# Reshaping a minibinder for a Bacteroidota nucleotidyltransferase domain

The target, a nucleotidyltransferase domain-containing protein from Bacteroidota: MDLISQNISQIRALCDQYHVRYLFAFGSAVRNDLKAGSDVDFLVDFESSDPIIYSDNYFALKFNLQQLFDRPIDLLEMKALSNQFIKQRIDQTKVLVYGRGN

The starting design, a 75-residue minibinder: NDEETIILLQHFIPLLKRLLKKYREDGNEQVKELAEIAIMEMIRLLSKSTDSSPEMEKLKAEASEIFKEAEEVLR

The predicted pose of the binder on its target:
Amino acid sequence: MDLISQNISQIRALCDQYHVRYLFAFGSAVRNDLKAGSDVDFLVDFESSDPIIYSDNYFALKFNLQQLFDRPIDLLEMKALSNQFIKQRIDQTKVLVYGRGN
Amino acid sequence: NDEETIILLQHFIPLLKRLLKKYREDGNEQVKELAEIAIMEMIRLLSKSTDSSPEMEKLKAEASEIFKEAEEVLR
Repeated sequence: MDLISQNISQIRALCDQYHVRYLFAFGSAVRNDLKAGSDVDFLVDFESSDPIIYSDNYFALKFNLQQLFDRPIDLLEMKALSNQFIKQRIDQTKVLVYGRGN
Repeated sequence: NDEETIILLQHFIPLLKRLLKKYREDGNEQVKELAEIAIMEMIRLLSKSTDSSPEMEKLKAEASEIFKEAEEVLR
């Protein structure tokens, strides 16, 4: 059972509320091998780079996703991925959850 | 895992620096709250890491420096 699919409407509502440009899921959430208490990994890009607006939206999104999934959330910023090996590995497994590109 | 912890710390350190700079400029209580949240997240990440790689040790040193600045700025 895919936790992302079960909660997709709520996830998309949160992304709209907190001005997310793109949200991807990756890691164990995509591989369908989550255990109780496992972290859920997201890669996010926000509309604003203003530090106050960005920080408010980042933490609000993270907190609300943790409430929704009842488990820890690792919310990685797309612009912070500078290691090409890590970025390439995430790009190979990531699944688009929110954003344009249907 | 430790790769994600490194990425998150590399994100939070410059973010905290920008928030502290902004707070020093205008004393906005919302900015202080955001900085405190970022600090708590950094402490959580540091406490869960068992990685002793050179990259993690560098990030620990950078975090220690910014925590000293945060104590001065936020108090």

The binder lays its first two helices across the site. There the target presents a helical face with Y54, Y58, F59 and K62, strands carrying D41, D74 and L76, and a stretch from A80 to R89. All structures and binding effects here come from computation, and only experiments could confirm them.

Each step mutates the best binder so far, the working design, and is compared with it.

## R18V

The binder's R18 rests against target P51. What happens if it shrinks to valine?

The mutation is expected to hurt, so it is dropped. No reliable bound arrangement emerges, which leaves no new contacts to explain the result.

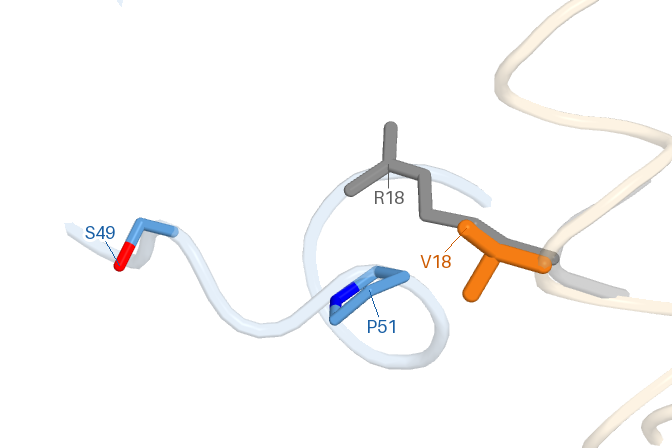
R18V near target S49 and P51, with the old side chain gray, the new one orange and target residues blue. Only one of the repeated predictions is pictured each time, with dashes for its possible hydrogen bonds; a bond that most other predictions lack is treated as absent in the text.

## E3T, R18E and I37H

Binder E3 touches target I86 and forms a salt bridge with R89, while binder R18 and I37 meet target P51 and F59. How do threonine, glutamate and histidine fare in their places?

They are expected to hurt, and the binder's placement is uncertain. Threonine cannot keep the salt bridge, but any of these mutations could be responsible.

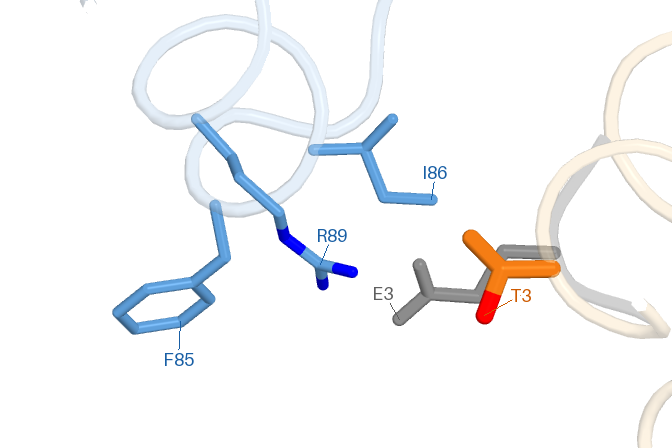
E3T beside target F85, I86 and R89.

## R18W, L19V and L34V

Binder L19 and L34 both lean on target S55. What if they become valines while R18, on target P51, becomes tryptophan?

Expect this to hurt badly. No convincing complex is predicted. Valine favors helices less than leucine does, which may contribute, though the mutations cannot be separated.

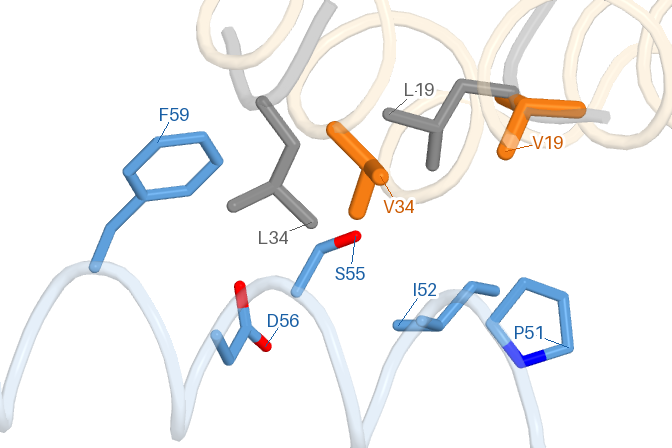
L34V and L19V near target I52, S55 and F59.

## P14Y and R18V

Binder P14 makes no lasting contact with the target. What does tyrosine there do, combined with valine for R18 at target P51?

The pair is expected to help greatly and enters the working design. V18 touches target P51, while Y14 has no stable contact. Since R18V alone was unfavorable, P14Y makes the difference in this pairing. Proline lacks the backbone NH that a helix uses for hydrogen bonding, so removing it probably steadies the first helix.

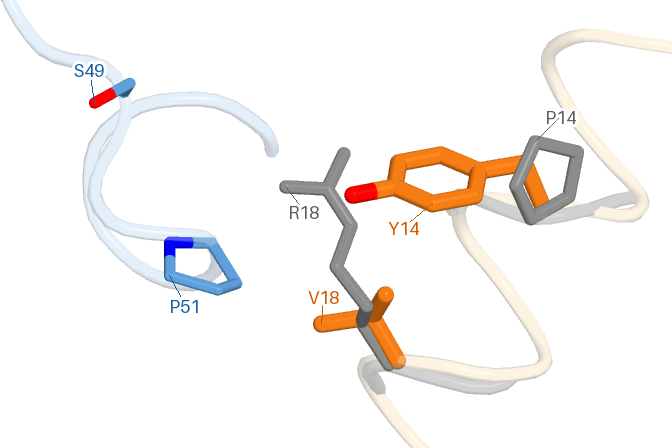
R18V and P14Y near target S49 and P51.

## E3D

Binder E3 lies on target I86 and pairs with R89. Does the length of this acid matter?

Little change is expected, and E3 stays. Aspartate keeps both interactions, suggesting that either acid can reach.

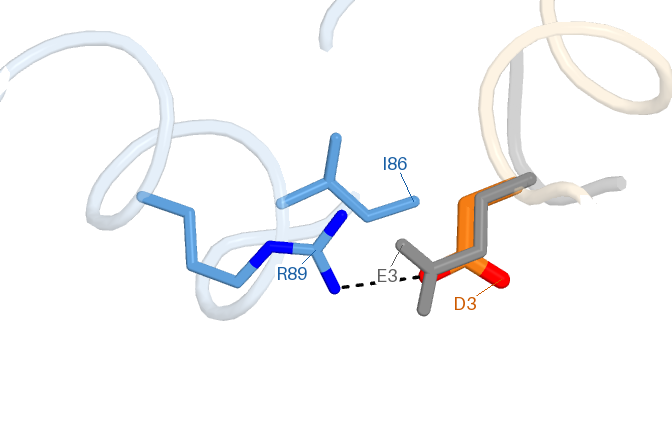
E3D beside target I86 and R89.

## E3D, L19F and E41M

Binder L19 only grazes target P51 and S55, and binder E41 forms a salt bridge with target K62. What follows from making both larger or greasier, alongside E3D at target R89?

This is expected to hurt considerably, with no dependable binding position. E3D was tolerated alone, so suspicion falls on crowding by F19, the loss of E41's charge, or both.

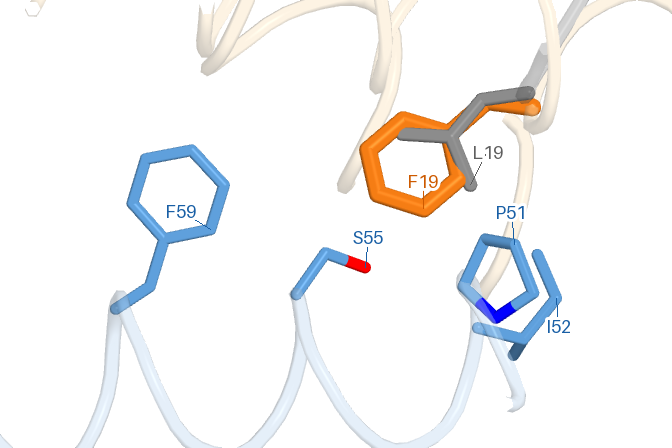
L19F near target P51, I52, S55 and F59.

## L15R

Binder L15 nestles against target Y54, S55 and F59. How does arginine suit that spot?

It is expected to hurt severely. R15 keeps those neighbors, reaches target Y58 and hydrogen-bonds to S55. Burying a charge among these rings probably costs more than the added contacts return.

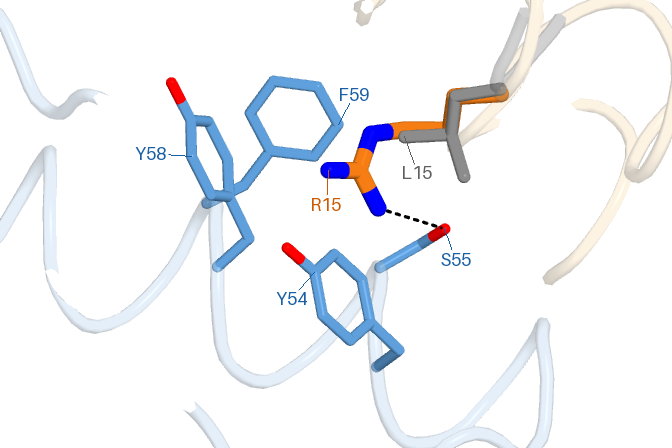
L15R among target Y54, S55, Y58 and F59.

## E3L, L8Y and L15F

Binder E3 pairs with target R89, L8 covers target D74 and L76, and L15 meets the target's aromatic patch. What do leucine, tyrosine and phenylalanine bring?

Together they are expected to hurt a great deal. Y8 adds target L75 and F15 adds Y58 and A80, but the R89 salt bridge disappears. Binder H11 also shifts from target Y54 to A80, losing its hydrogen bond. These losses may outweigh the extra packing, though no single mutation can be blamed.

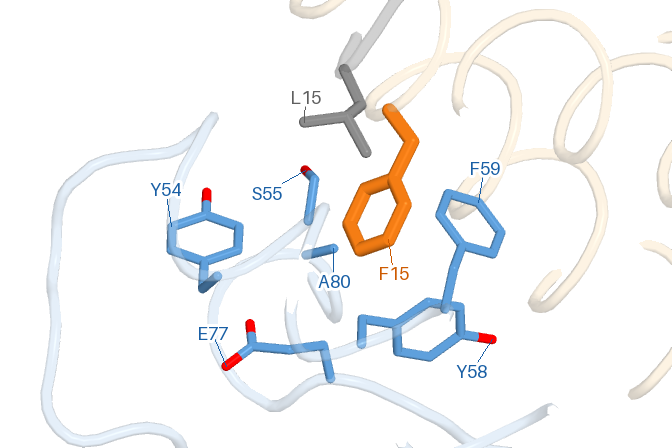
L15F with target Y54, Y58, F59 and A80.

## L19T, Q30F and I37L

Binder L19 skims target P51 and S55, Q30 skims I52 and D56, and I37 sits on F59. Where does replacing them all lead?

The set is expected to hurt heavily. The binder finds no trustworthy placement, so contacts cannot identify the cause.

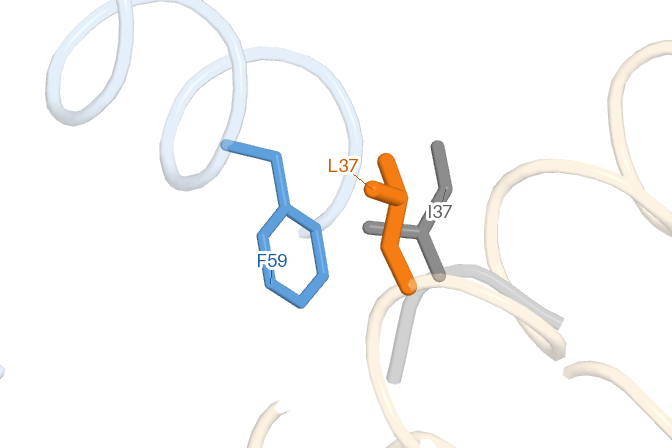
I37L beside target F59.

## L15S

Return to binder L15, against target Y54, S55 and F59. What about a small, polar serine?

This too is expected to hurt badly, and the bound arrangement becomes uncertain. Serine probably leaves the rings uncovered. Taken with arginine, it suggests a need for nonpolar bulk.

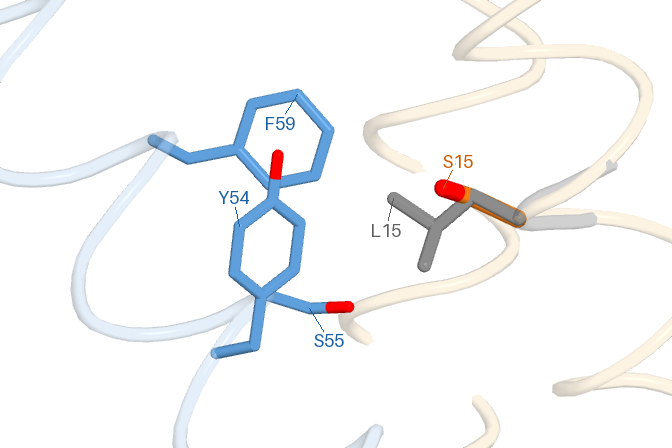
L15S, laid onto the earlier design's pose, near target Y54, S55 and F59.

## L8E and Q30R

Binder L8 contacts target D74 and L76, while Q30 hardly reaches target I52 and D56. What do charges at both positions do?

No real difference is expected, and neither is kept. E8 forms a salt bridge with target K62, and R30 with D56. However, E8 also sits near the target's D74, so repulsion and the cost of shedding water may cancel the gains.

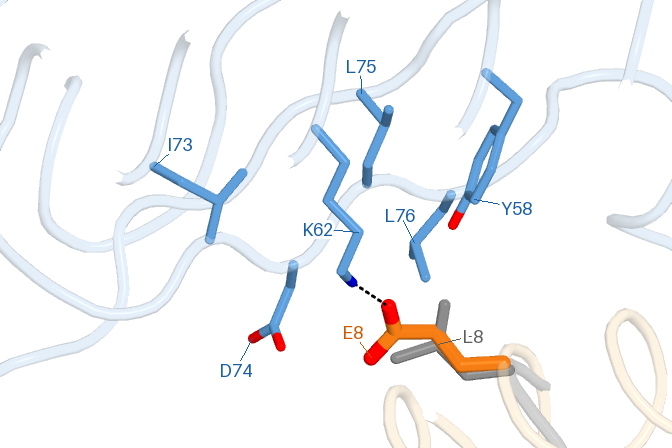
L8E near target K62, D74 and L76.

## L8I, H11I and N28I

Binder L8 lies on target D74 and L76, H11 hydrogen-bonds to Y54 and touches E77, and loop residue N28 has no regular partner. Suppose all become isoleucine?

That is expected to hurt greatly. I8 keeps its neighbors and I28 still has none. I11 meets target L76, E77 and A80 but leaves Y54, and binder E41 trades its K62 salt bridge for contact with F63. The lost polar interactions may matter, as may isoleucine's branched shape.

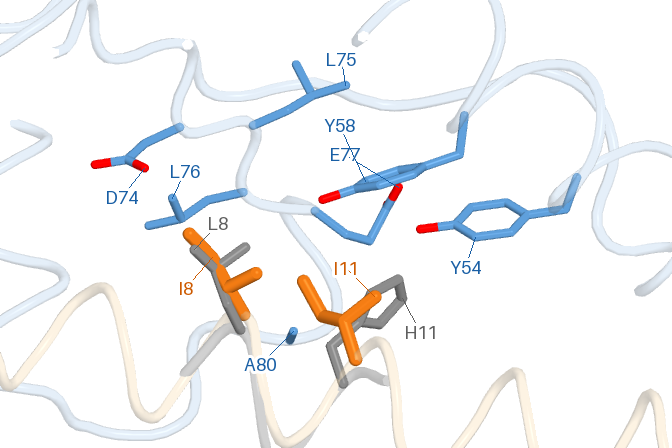
H11I and L8I near target Y54, D74, L76 and E77.

## E4I

Binder E4 touches target F26, close to the target's D41 and D74. What does isoleucine do here?

It is expected to help, and it joins the working design. I4 lies against target F26, D74 and L76. The likely benefit is relief from repulsion between acids, together with added nonpolar packing.

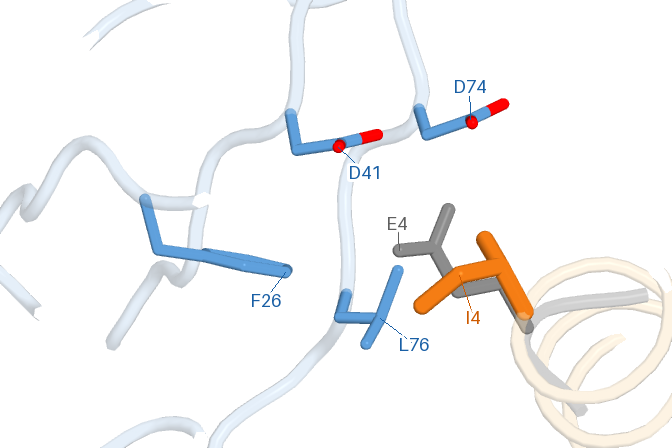
E4I among target F26, D41, D74 and L76.

## I37D

Binder I37 rests on target F59 and F63. How does an aspartate compare?

The swap is expected to hurt. D37 keeps only F59, and binder I4 slips off target D74, although binder R44 gains a salt bridge there. A short acid is probably a poor cover for phenylalanine rings.

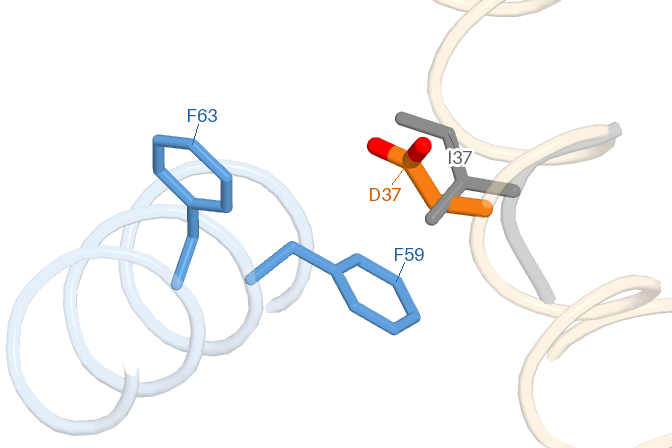
I37D beside target F59 and F63.

## V31L, L34S and A38D

Binder V31 touches target I52, L34 spans I52, S55 and D56, and A38 faces F59. What comes of leucine, serine and aspartate here?

The combination is expected to hurt. S34 hydrogen-bonds to target S55 and D56, and binder Q30 to D56, while L31 stays on I52. But D38 puts a charge against target F59, and binder I37 loses F63. The new hydrogen bonds plausibly fail to repay poorer nonpolar packing.

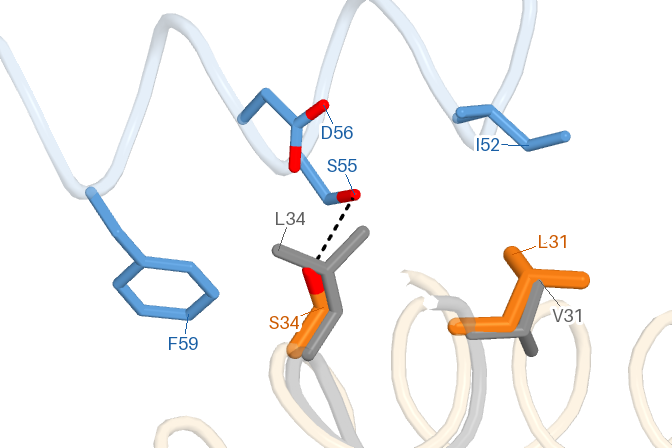
L34S and V31L near target I52, S55 and D56.

## N1D

N1, at the binder's tip, has no consistent target contact. Does an acid there change anything?

Binding is expected to stay about the same, so N1 remains. D1 merely brushes target R89, probably too loosely to matter.

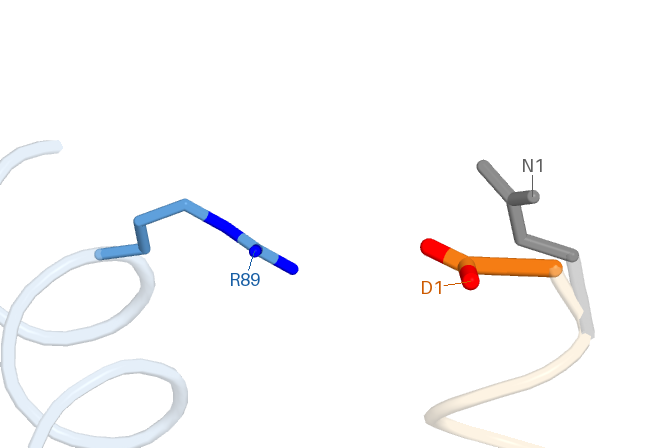
N1D near target R89.

## I7E, H11L and L15F

Binder I7 contacts target L76 and I86. H11 hydrogen-bonds to target Y54 and touches Y58, E77 and A80, while L15 meets Y54 and F59. What if all three change?

They are expected to help and are carried forward. E7 lies on target L81 and I86, hydrogen-bonding to S82 and the backbone of S82 and N83. L11 touches target Y58 and E77, and F15 spans Y54, S55, Y58 and F59. Binder Q10 gains a hydrogen bond to target S82, Y14 reaches P51, and V18 replaces V31 on I52, though I4 loses F26 and L76.

Anchoring the loop and covering the rings may both contribute, but neither is isolated. L15F earlier belonged to an unfavorable set, so its value may depend on its neighbors.

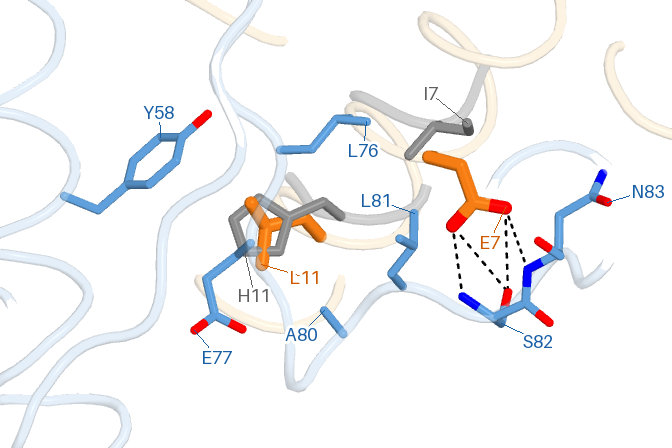
I7E and H11L near target Y58, E77, S82 and N83.

## I4T, E7Q and L19M

Binder I4 touches target D74, E7 grips the S82–N83 loop, and L19 grazes I52 and S55. How do threonine, glutamine and methionine compare?

They are expected to hurt. T4 still meets target D74, M19 remains marginal, and binder V31 regains target I52. Q7 keeps its packing but loses the loop hydrogen bonds, a plausible cause that is not tested alone.

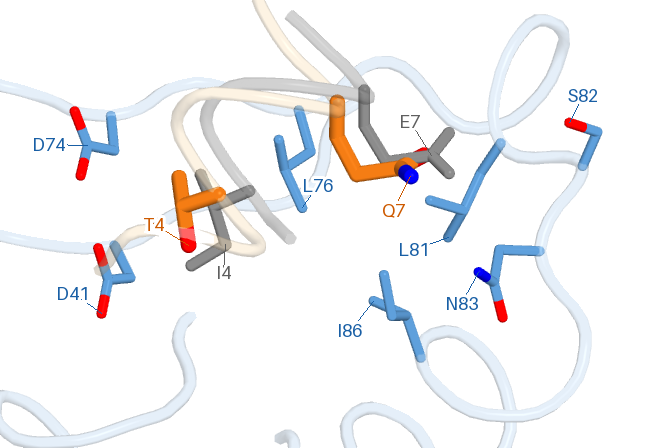
E7Q and I4T near target D74, S82 and N83.

## I4K and F15A

Binder I4 sits by target D74, and F15 covers the aromatic patch. What happens with lysine and alanine?

The pair is expected to hurt sharply, and no credible complex forms in the prediction. Lysine might complement the target's acids, but alanine removes a whole ring. That loss fits the serine result, although I4K may share the blame.

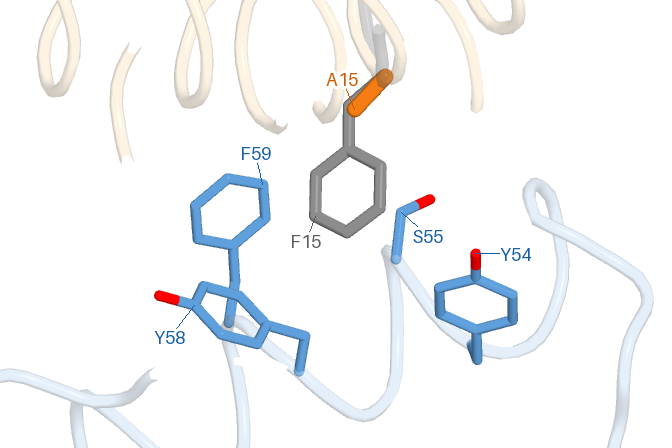
F15A, laid onto the earlier design's pose, near target Y54, Y58 and F59.

## What this target wants

The best design overall carries E4I, I7E, H11L, P14Y, L15F and R18V. It is predicted to bind far better than the start, with a confidently modelled interface.

Its sequence: NDEITIELLQLFIYFLKVLLKKYREDGNEQVKELAEIAIMEMIRLLSKSTDSSPEMEKLKAEASEIFKEAEEVLR

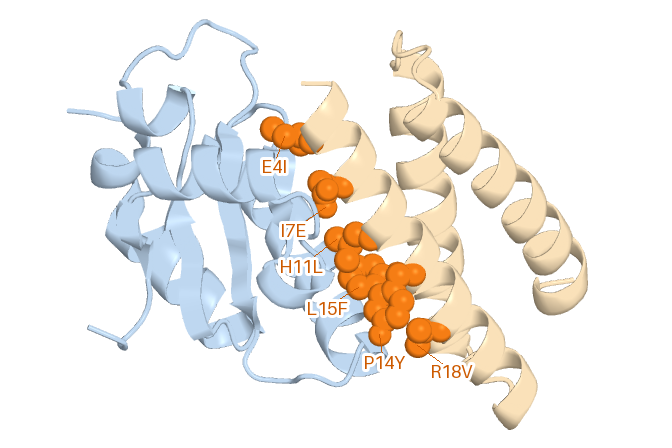
The final complex, with the target pale blue, the binder pale orange and side chains that differ from the start as orange spheres.

The predictions favor a nonpolar center over target Y54, Y58, F59 and F63, supplied by binder L11, F12, F15, I37 and A38. Position 15 suits a sizeable hydrophobic residue, and position 4 prefers isoleucine to an acid beside target D74. Tyrosine at 14, paired with V18, is favored over proline.

Around that center, the favored design keeps an acid at binder position 3 for target R89, E7 and Q10 for the target's S82 loop, and E41 for target K62.

The predictions argue against charged or tiny side chains at binder position 15, an acid at 37, and assuming that extra salt bridges or hydrogen bonds will strengthen binding.